The target was a carrier domain-containing protein from Bacillales.

Target sequence: MEKLNNRAGQTILRQVIGVISEQLSQSVVLPEDNFIEIGGDSLAAMKIKTELEAQLSTIVSIESIMLAETIGEFANDLEERVQP

Starting nanobody, numbered sequentially: EVQLVESGGGVVQPGGSLRLSCAASGFTFREYFMYWYRQAAGIERELIASIPSPRYTSYVDSVKGRFTISRDNSENTMYLQMNSLRAEDTGLYYCAADHVGPRPNYGKPVIDYWGQGTLVTVSS

Co-folded model of the target and the binder:
Amino acid sequence: MEKLNNRAGQTILRQVIGVISEQLSQSVVLPEDNFIEIGGDSLAAMKIKTELEAQLSTIVSIESIMLAETIGEFANDLEERVQP
Amino acid sequence: EVQLVESGGGVVQPGGSLRLSCAASGFTFREYFMYWYRQAAGIERELIASIPSPRYTSYVDSVKGRFTISRDNSENTMYLQMNSLRAEDTGLYYCAADHVGPRPNYGKPVIDYWGQGTLVTVSS
């Protein structure tokens, strides 16, 4: 079974940024960015949630994506749930 | 032309400290996740610390509490402060850069650029 997370590699953060970048058509998304401020909305959040749940086999809430102060905060919270 | 140039390696006794630097040029530094890897003889290169941005850091357990990664985006430079050095820390230390953006493989960093490495030797 393949592990999707690497403690030092920030694998979850990279996956989150990759999915957000793709769904928002942004070539650069940084951990300090705010999802809404860079153009995120609830439709995009639903698509991002669906994709992340598929990749990580864990539950992702739309609220956690929409309400996090930064994308890095969202990713850190998610990593703690997935990290064994 | 992209360059990552490590410096600060040397010979130190167990318990000692070293500070490594990685000077970057030829790319937009703030758009890259930056990493330190190390390679001991006969072992694959291993990721030891990451710094996606100045406030987001991560470490492997073997260095946590002893090593501190940092970056200065205005100077295009990443650092590794290594304290309480041990013999098992001996190896070549590489900086590495990974562009933020969509990636087709979700298992580990996809490194775009590597430095040449700086040697750290911890011995009595």
């Amino acid at each position: 079974m393949e592990k999707l997370n690497n403690r030092a590699g920030q694998t979850i953060l990279r996956q989150v940024i990759g999915v957000i970048s793709e769904q928002l058509s942004q070539s650069v998304v940084l951990p300090e960015d705010n999802f809404i401020e860079i153009g995120g909305d609830s439709l995009a959040a639903m698509k991002i949630k669906t994709e992340l749940e598929a990749q990580l086999s864990t539950i992702v809430s739309i609220e956690s994506i929409m309400l996090a102060e930064t994308i890095g905060e969202f990713a850190n919270d998610l990593e703690e749930r997935v990290q064994p | 032309e992209v360059q990552l140039v490590e410096s600060g390696g040397g010979v130190v006794q167990p318990g000692g400290s070293l500070r490594l630097s990685c000077a970057a040029s030829g790319f937009t530094f703030r758009e890259y996740f930056m990493y330190w890897y190390r390679q001991a003889a006969g072992i694959e290169r291993e990721l030891i610390a990451s710094i996606p941005s100045p406030r987001y850091t991560s470490y492997v357990d073997s260095v946590k509490g002893r090593f501190t990664i940092s970056r200065d985006n205005s100077e295009n430079t990443m650092y590794l402060q290594m304290n309480s050095l041990r013999a098992e820390d001996t190896g070549l230390y590489y900086c590495a850069a990974d562009h933020v953006g969509p990636r087709p493989n979700y298992g580990k960093p996809v490194i775009d650029y590597w430095g040449q490495g700086t040697l750290v030797t911890v011995s009595s």

All structures and binding effects here were computed predictions, with no experimental measurements behind them.

## Round 1: Lys108Tyr

Lys108Tyr, in the binder's CDR3, left predicted affinity about the same and was not kept. A backbone hydrogen bond to target Arg14 gave way to packing against target Leu4, while binder Phe33 and Ser58 lost some contacts.

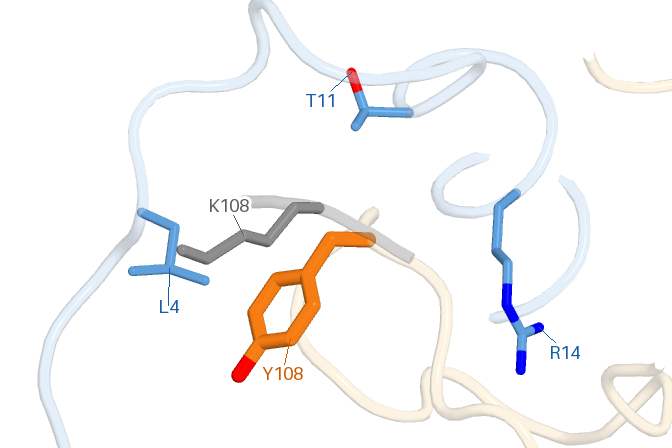
Lys108Tyr, with the old side chain in gray, the new one in orange, and target Leu4, Thr11 and Arg14 in blue. In every panel, a dashed line is a polar contact in that particular model; a bond that most other predictions lack is treated as absent in the text.

## Round 2: Pro109Ile

With Pro109Ile in CDR3, the modelled interface improved over the starting design, and the change was kept. Proline had only grazed target Gly9 and Arg14, whereas isoleucine packed against Gly9 and Thr11. The larger hydrophobic side chain probably fitted this surface better, although binder Phe33 lost contact with target Pro31.

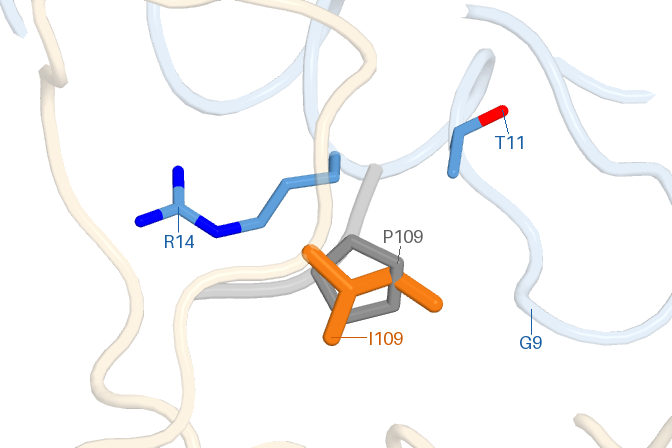
Pro109Ile beside target Gly9, Thr11 and Arg14.

## Round 3: Pro52Gln

The CDR2 change Pro52Gln was strongly disfavored by the calculation and was dropped. Proline had rested against target Gln10 and Leu13, but glutamine held only Leu13. Binder Phe33, Tyr35 and Ser50 also lost their respective contacts with target Leu13, Gly9 and Ala8, suggesting that a longer, polar side chain disturbed the surrounding patch.

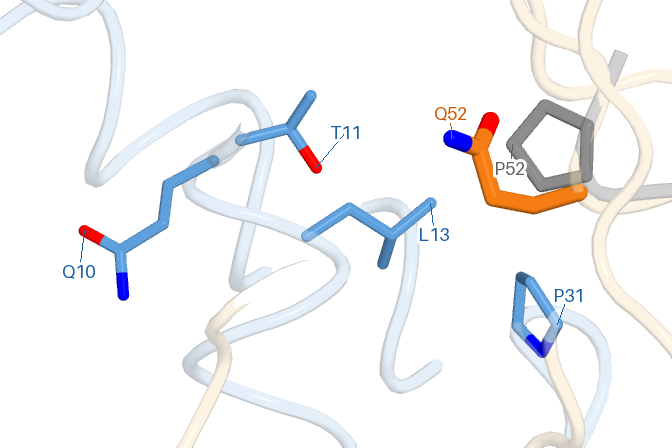
Pro52Gln with target Gln10, Thr11, Leu13 and Pro31.

## Round 4: Val100Gly and Lys108Pro

Predicted affinity decreased sharply when Val100Gly and Lys108Pro were combined in CDR3, and neither was kept. Glycine gave up valine's packing against target Val28, and proline lost lysine's marginal contact with target Leu4. The binder shifted, losing further contacts with target Arg7, Thr11 and Leu13. Both changes alter backbone flexibility, so either could have been responsible.

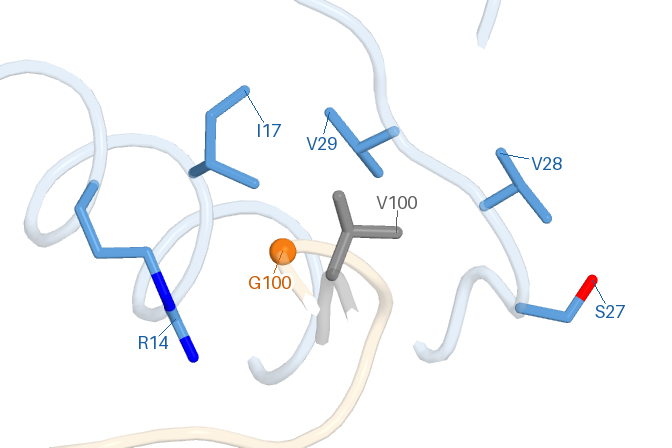
Val100Gly with target Arg14, Ile17, Ser27, Val28 and Val29.

## Round 5: Tyr106Arg

The calculation favored Tyr106Arg in CDR3, giving a new best design so far. Tyrosine had packed against target Gln15, Gly18, Val19 and Gln55 and hydrogen-bonded to Glu22, whereas arginine found no stable partner. The contacts did not explain the gain.

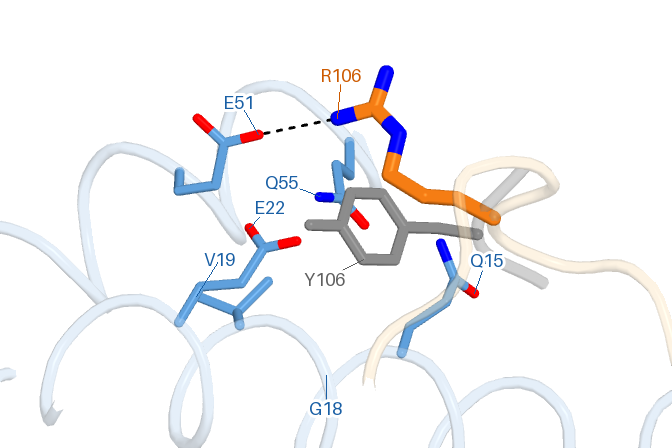
Tyr106Arg with target Gln15, Gly18, Val19, Glu22, Glu51 and Gln55.

## Round 6: Ser50Asn

Ser50Asn in CDR2 made the modelled interface deteriorate markedly, so serine stayed. Its hydrogen bond to the backbone of target Ala8 was replaced by packing against Gln10. Binder Phe33, Pro52 and Ser58 each lost a contact too, as might happen if the site had room for a hydroxyl but not an amide.

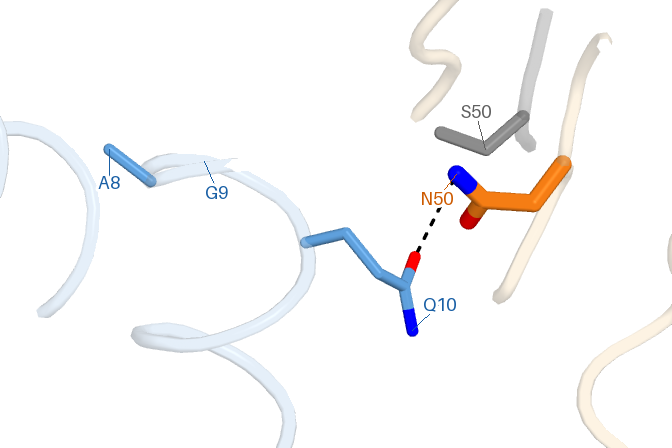
Ser50Asn beside target Ala8, Gly9 and Gln10.

## Round 7: Asp98Glu and Arg103Gly

Together, Asp98Glu and Arg103Gly in CDR3 increased predicted affinity, and both were carried forward. Binder Glu98 preserved the salt bridge to target Arg14. Binder Arg103 had pressed a positive charge against that same arginine; glycine removed it and formed backbone hydrogen bonds with target Gly18 and Glu22. The backbone of binder Gly107 also gained a hydrogen bond to target Arg14. Relief of repulsion was a plausible cause, though neither change was tested alone.

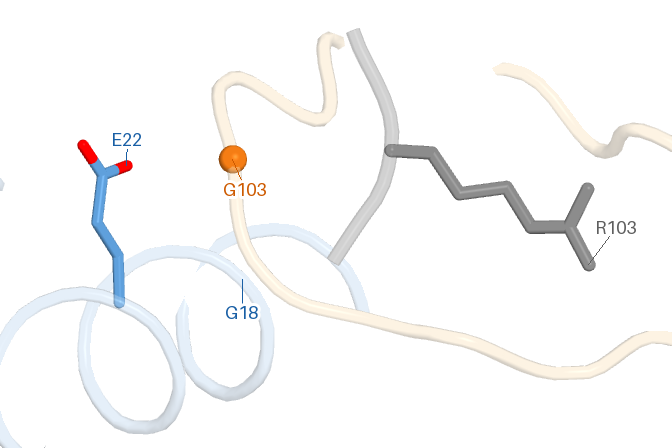
Arg103Gly near target Gly18 and Glu22, with the old binder laid onto the new pose.

## Round 8: Pro102His

Pro102His in CDR3 brought a large decrease in predicted affinity and was discarded. Proline had lain against target Ser21, Glu22 and Ser27, while histidine made no lasting contact. Binder Phe33 also lost target Leu13 and Pro31, and binder Ser50 lost a hydrogen bond to target Gln10. The rigid proline may have held the loop in a shape that suited the target helix.

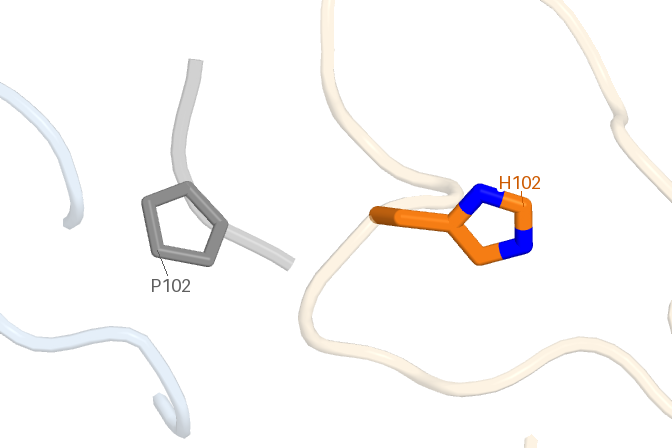
Pro102His, with the old binder laid onto the new pose and no target residue close enough to draw.

## Round 9: Tyr56Gly and Ser58Thr

The CDR2 pair Tyr56Gly and Ser58Thr was disfavored by the calculation and set aside. Glycine gave up tyrosine's packing against target Pro31, Glu32 and Gly72 and its hydrogen bond to Thr70. Threonine kept serine's hydrogen bond to the backbone of target Ala8, lost the one to Arg7, and added packing against Gln10. Binder Ser53 also stopped bonding to target Glu32. Losing the ring may have mattered more, but the two effects were not separated.

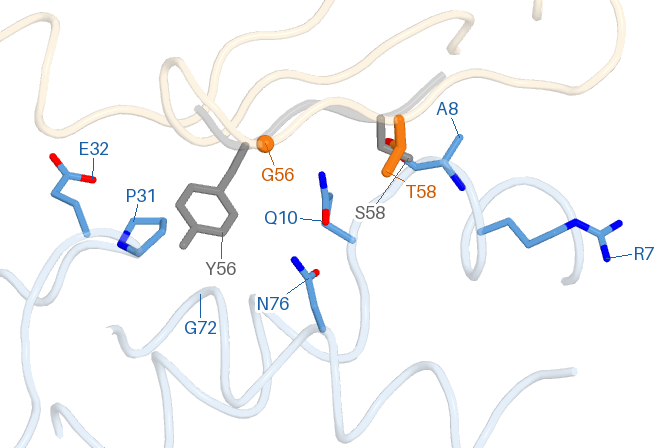
Tyr56Gly and Ser58Thr with target residues including Arg7, Ala8, Gln10, Pro31, Glu32 and Gly72.

## Round 10: Val100Phe and Asn105Asp

After Val100Phe and Asn105Asp in CDR3, the modelled interface deteriorated greatly, and both were dropped. Phenylalanine packed against target Arg14 and Ile17 as valine had, while aspartate lost asparagine's faint contacts. Binder Phe33 came away from target Leu13 and Pro31, and binder Ser50 lost its bond to target Gln10. Either the added bulk or the new charge could have unsettled the fit.

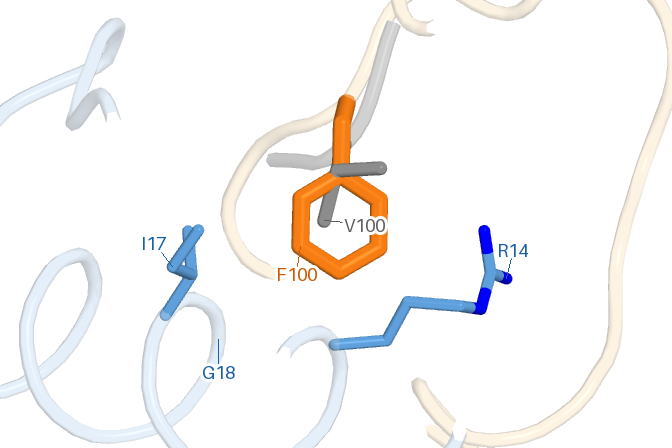
Val100Phe beside target Arg14, Ile17 and Gly18.

## Round 11: Val100His

Predicted affinity decreased with Val100His alone, so valine remained. Histidine retained the packing against target Arg14 and Ile17 and added hydrogen bonds to Arg14, but binder Phe33 lost its hold on target Leu13, Arg14 and Pro31. A ring at position 100 seemed to cost more in neighboring contacts than it gained locally.

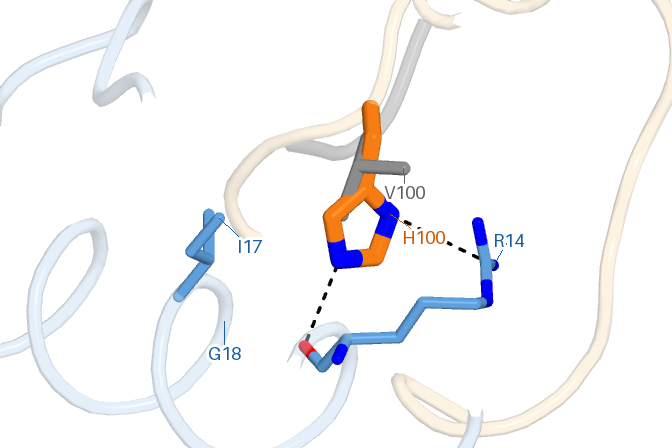
Val100His with target Arg14, Ile17 and Gly18.

## Round 12: Glu31Met and Glu98Trp

Glu31Met in CDR1 and Glu98Trp in CDR3 were heavily disfavored by the calculation and were not kept. Binder Glu31 had packed against target Val28, and binder Glu98 had formed the salt bridge with target Arg14. The altered binder could not be placed reliably, leaving its contacts unknown. Tryptophan cannot form a salt bridge, which offered one possible explanation.

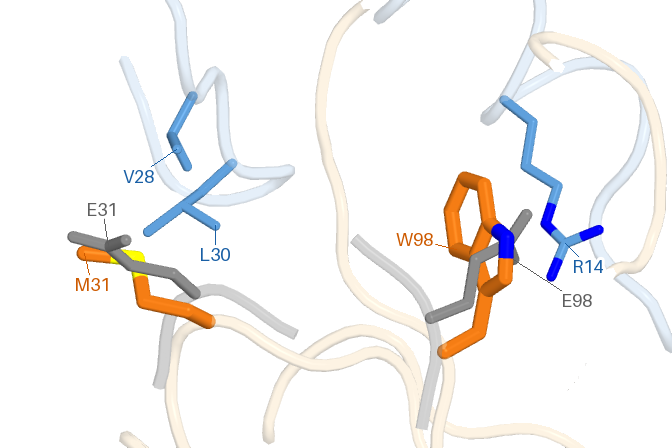
Glu31Met and Glu98Trp with target Arg14, Val28 and Leu30.

## Round 13: Ser58Glu and Asn105Gln

Combining Ser58Glu in CDR2 with Asn105Gln in CDR3 improved the modelled interface, and this became the best design so far. Glutamate traded serine's hydrogen bonds to the target backbone for packing against Arg7, Ala8 and Gln10. Glutamine settled against target Arg14 and Gln15, which asparagine had only brushed. The pair's longer reach may have outweighed two costs: binder Glu58 lay near the like-charged target Glu79, and binder Gly107 lost its bond to target Arg14.

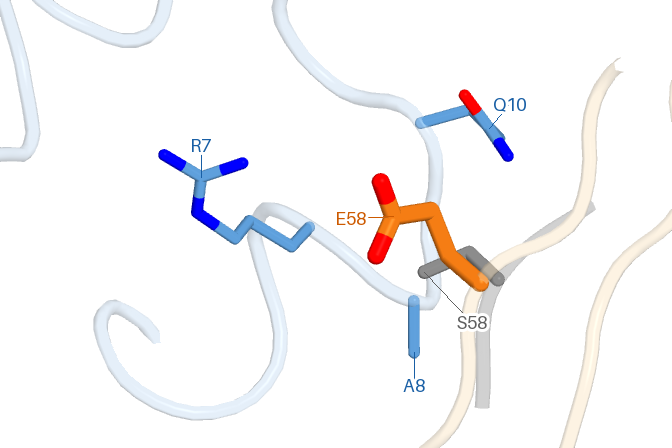
Ser58Glu beside target Arg7, Ala8 and Gln10.

## Round 14: Gly101Glu

Gly101Glu in CDR3 made little difference to predicted affinity and was not adopted. Both residues only skimmed target Gly18 and Ser21. Binder Glu58, Pro102 and Gly103 each lost a contact, with no evident penalty.

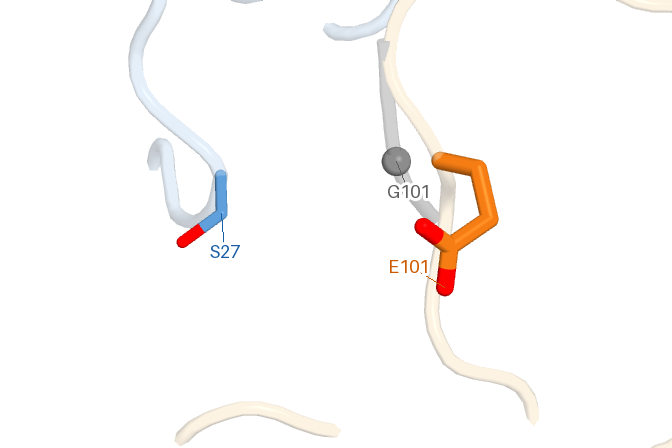
Gly101Glu near target Ser27.

## Round 15: Tyr56Trp

The calculation was indifferent to Tyr56Trp in CDR2, and tyrosine stayed. Tryptophan still covered target Pro31 and Gly72 and added packing against Glu32 and Thr70, perhaps offsetting the lost hydrogen bond to Thr70.

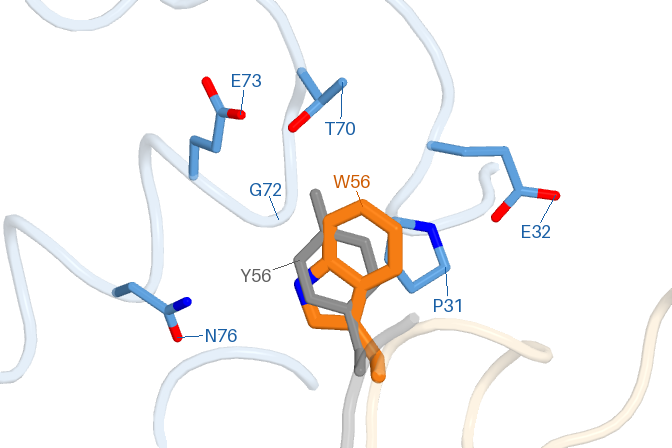
Tyr56Trp with target residues including Pro31, Glu32, Thr70 and Gly72.

## Round 16: Tyr56Arg

With Tyr56Arg, predicted affinity held about level, and the best design so far was retained. Arginine kept the packing against target Pro31 and Gly72, reached Leu13, and hydrogen-bonded to Asn76 and the Gly72 backbone instead of Thr70. Binder Glu58 gained a salt bridge to target Arg7 but lost Gln10. An aromatic ring therefore seemed unnecessary here.

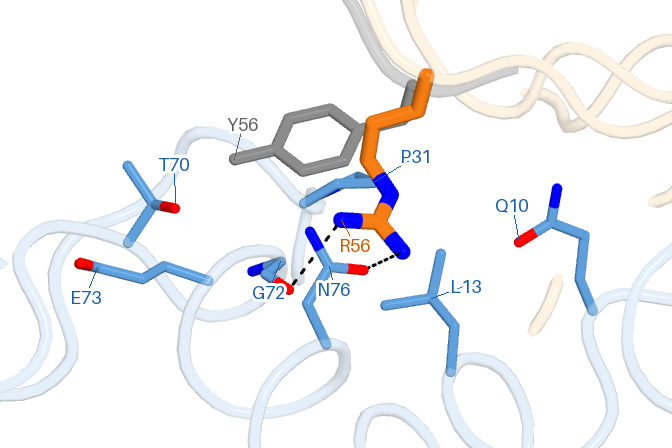
Tyr56Arg with target residues including Leu13, Pro31, Thr70, Gly72 and Asn76.

## The final design

The best design overall carried Ser58Glu, Asp98Glu, Arg103Gly, Asn105Gln, Tyr106Arg and Pro109Ile. The calculation strongly favored it over the starting nanobody and modelled its interface with confidence.

Final sequence: EVQLVESGGGVVQPGGSLRLSCAASGFTFREYFMYWYRQAAGIERELIASIPSPRYTEYVDSVKGRFTISRDNSENTMYLQMNSLRAEDTGLYYCAAEHVGPGPQRGKIVIDYWGQGTLVTVSS

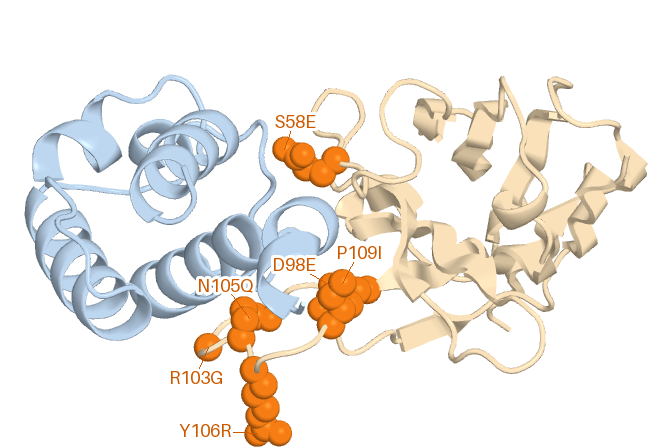
The final complex, with the target in pale blue, the binder in pale orange and side chains that differ from the start as orange spheres.

## What this target wants from a binder

The predictions favored a CDR3 arranged around target Arg14, with an acidic side chain at binder position 98 for the salt bridge and Val100, Gln105 and Ile109 for packing. Binder Pro102 and Gly103 fitted farther along the same helix, with glycine bonding through its backbone where arginine had brought a like charge near target Arg14. The changes at 58, 98, 103 and 105 were supported only in pairs, and the benefit of binder Arg106 remained unexplained.

In CDR2, the calculation preferred a small hydroxyl at 50, proline at 52 and a large side chain at 56, where tyrosine, tryptophan and arginine served about equally. Binder Glu58 packed against target Arg7, Ala8 and Gln10, and binder Ser53 bonded to target Glu32. In CDR1, Phe33 covered target Leu13, Arg14 and Ile17, and predicted affinity decreased whenever its contact with Leu13 was lost.

The predictions argued against asparagine at binder position 50, glutamine at 52 and histidine at 100 or 102. Paired changes also counted, less conclusively, against glycine at 56, glycine or phenylalanine at 100, and removal of the acid at 98.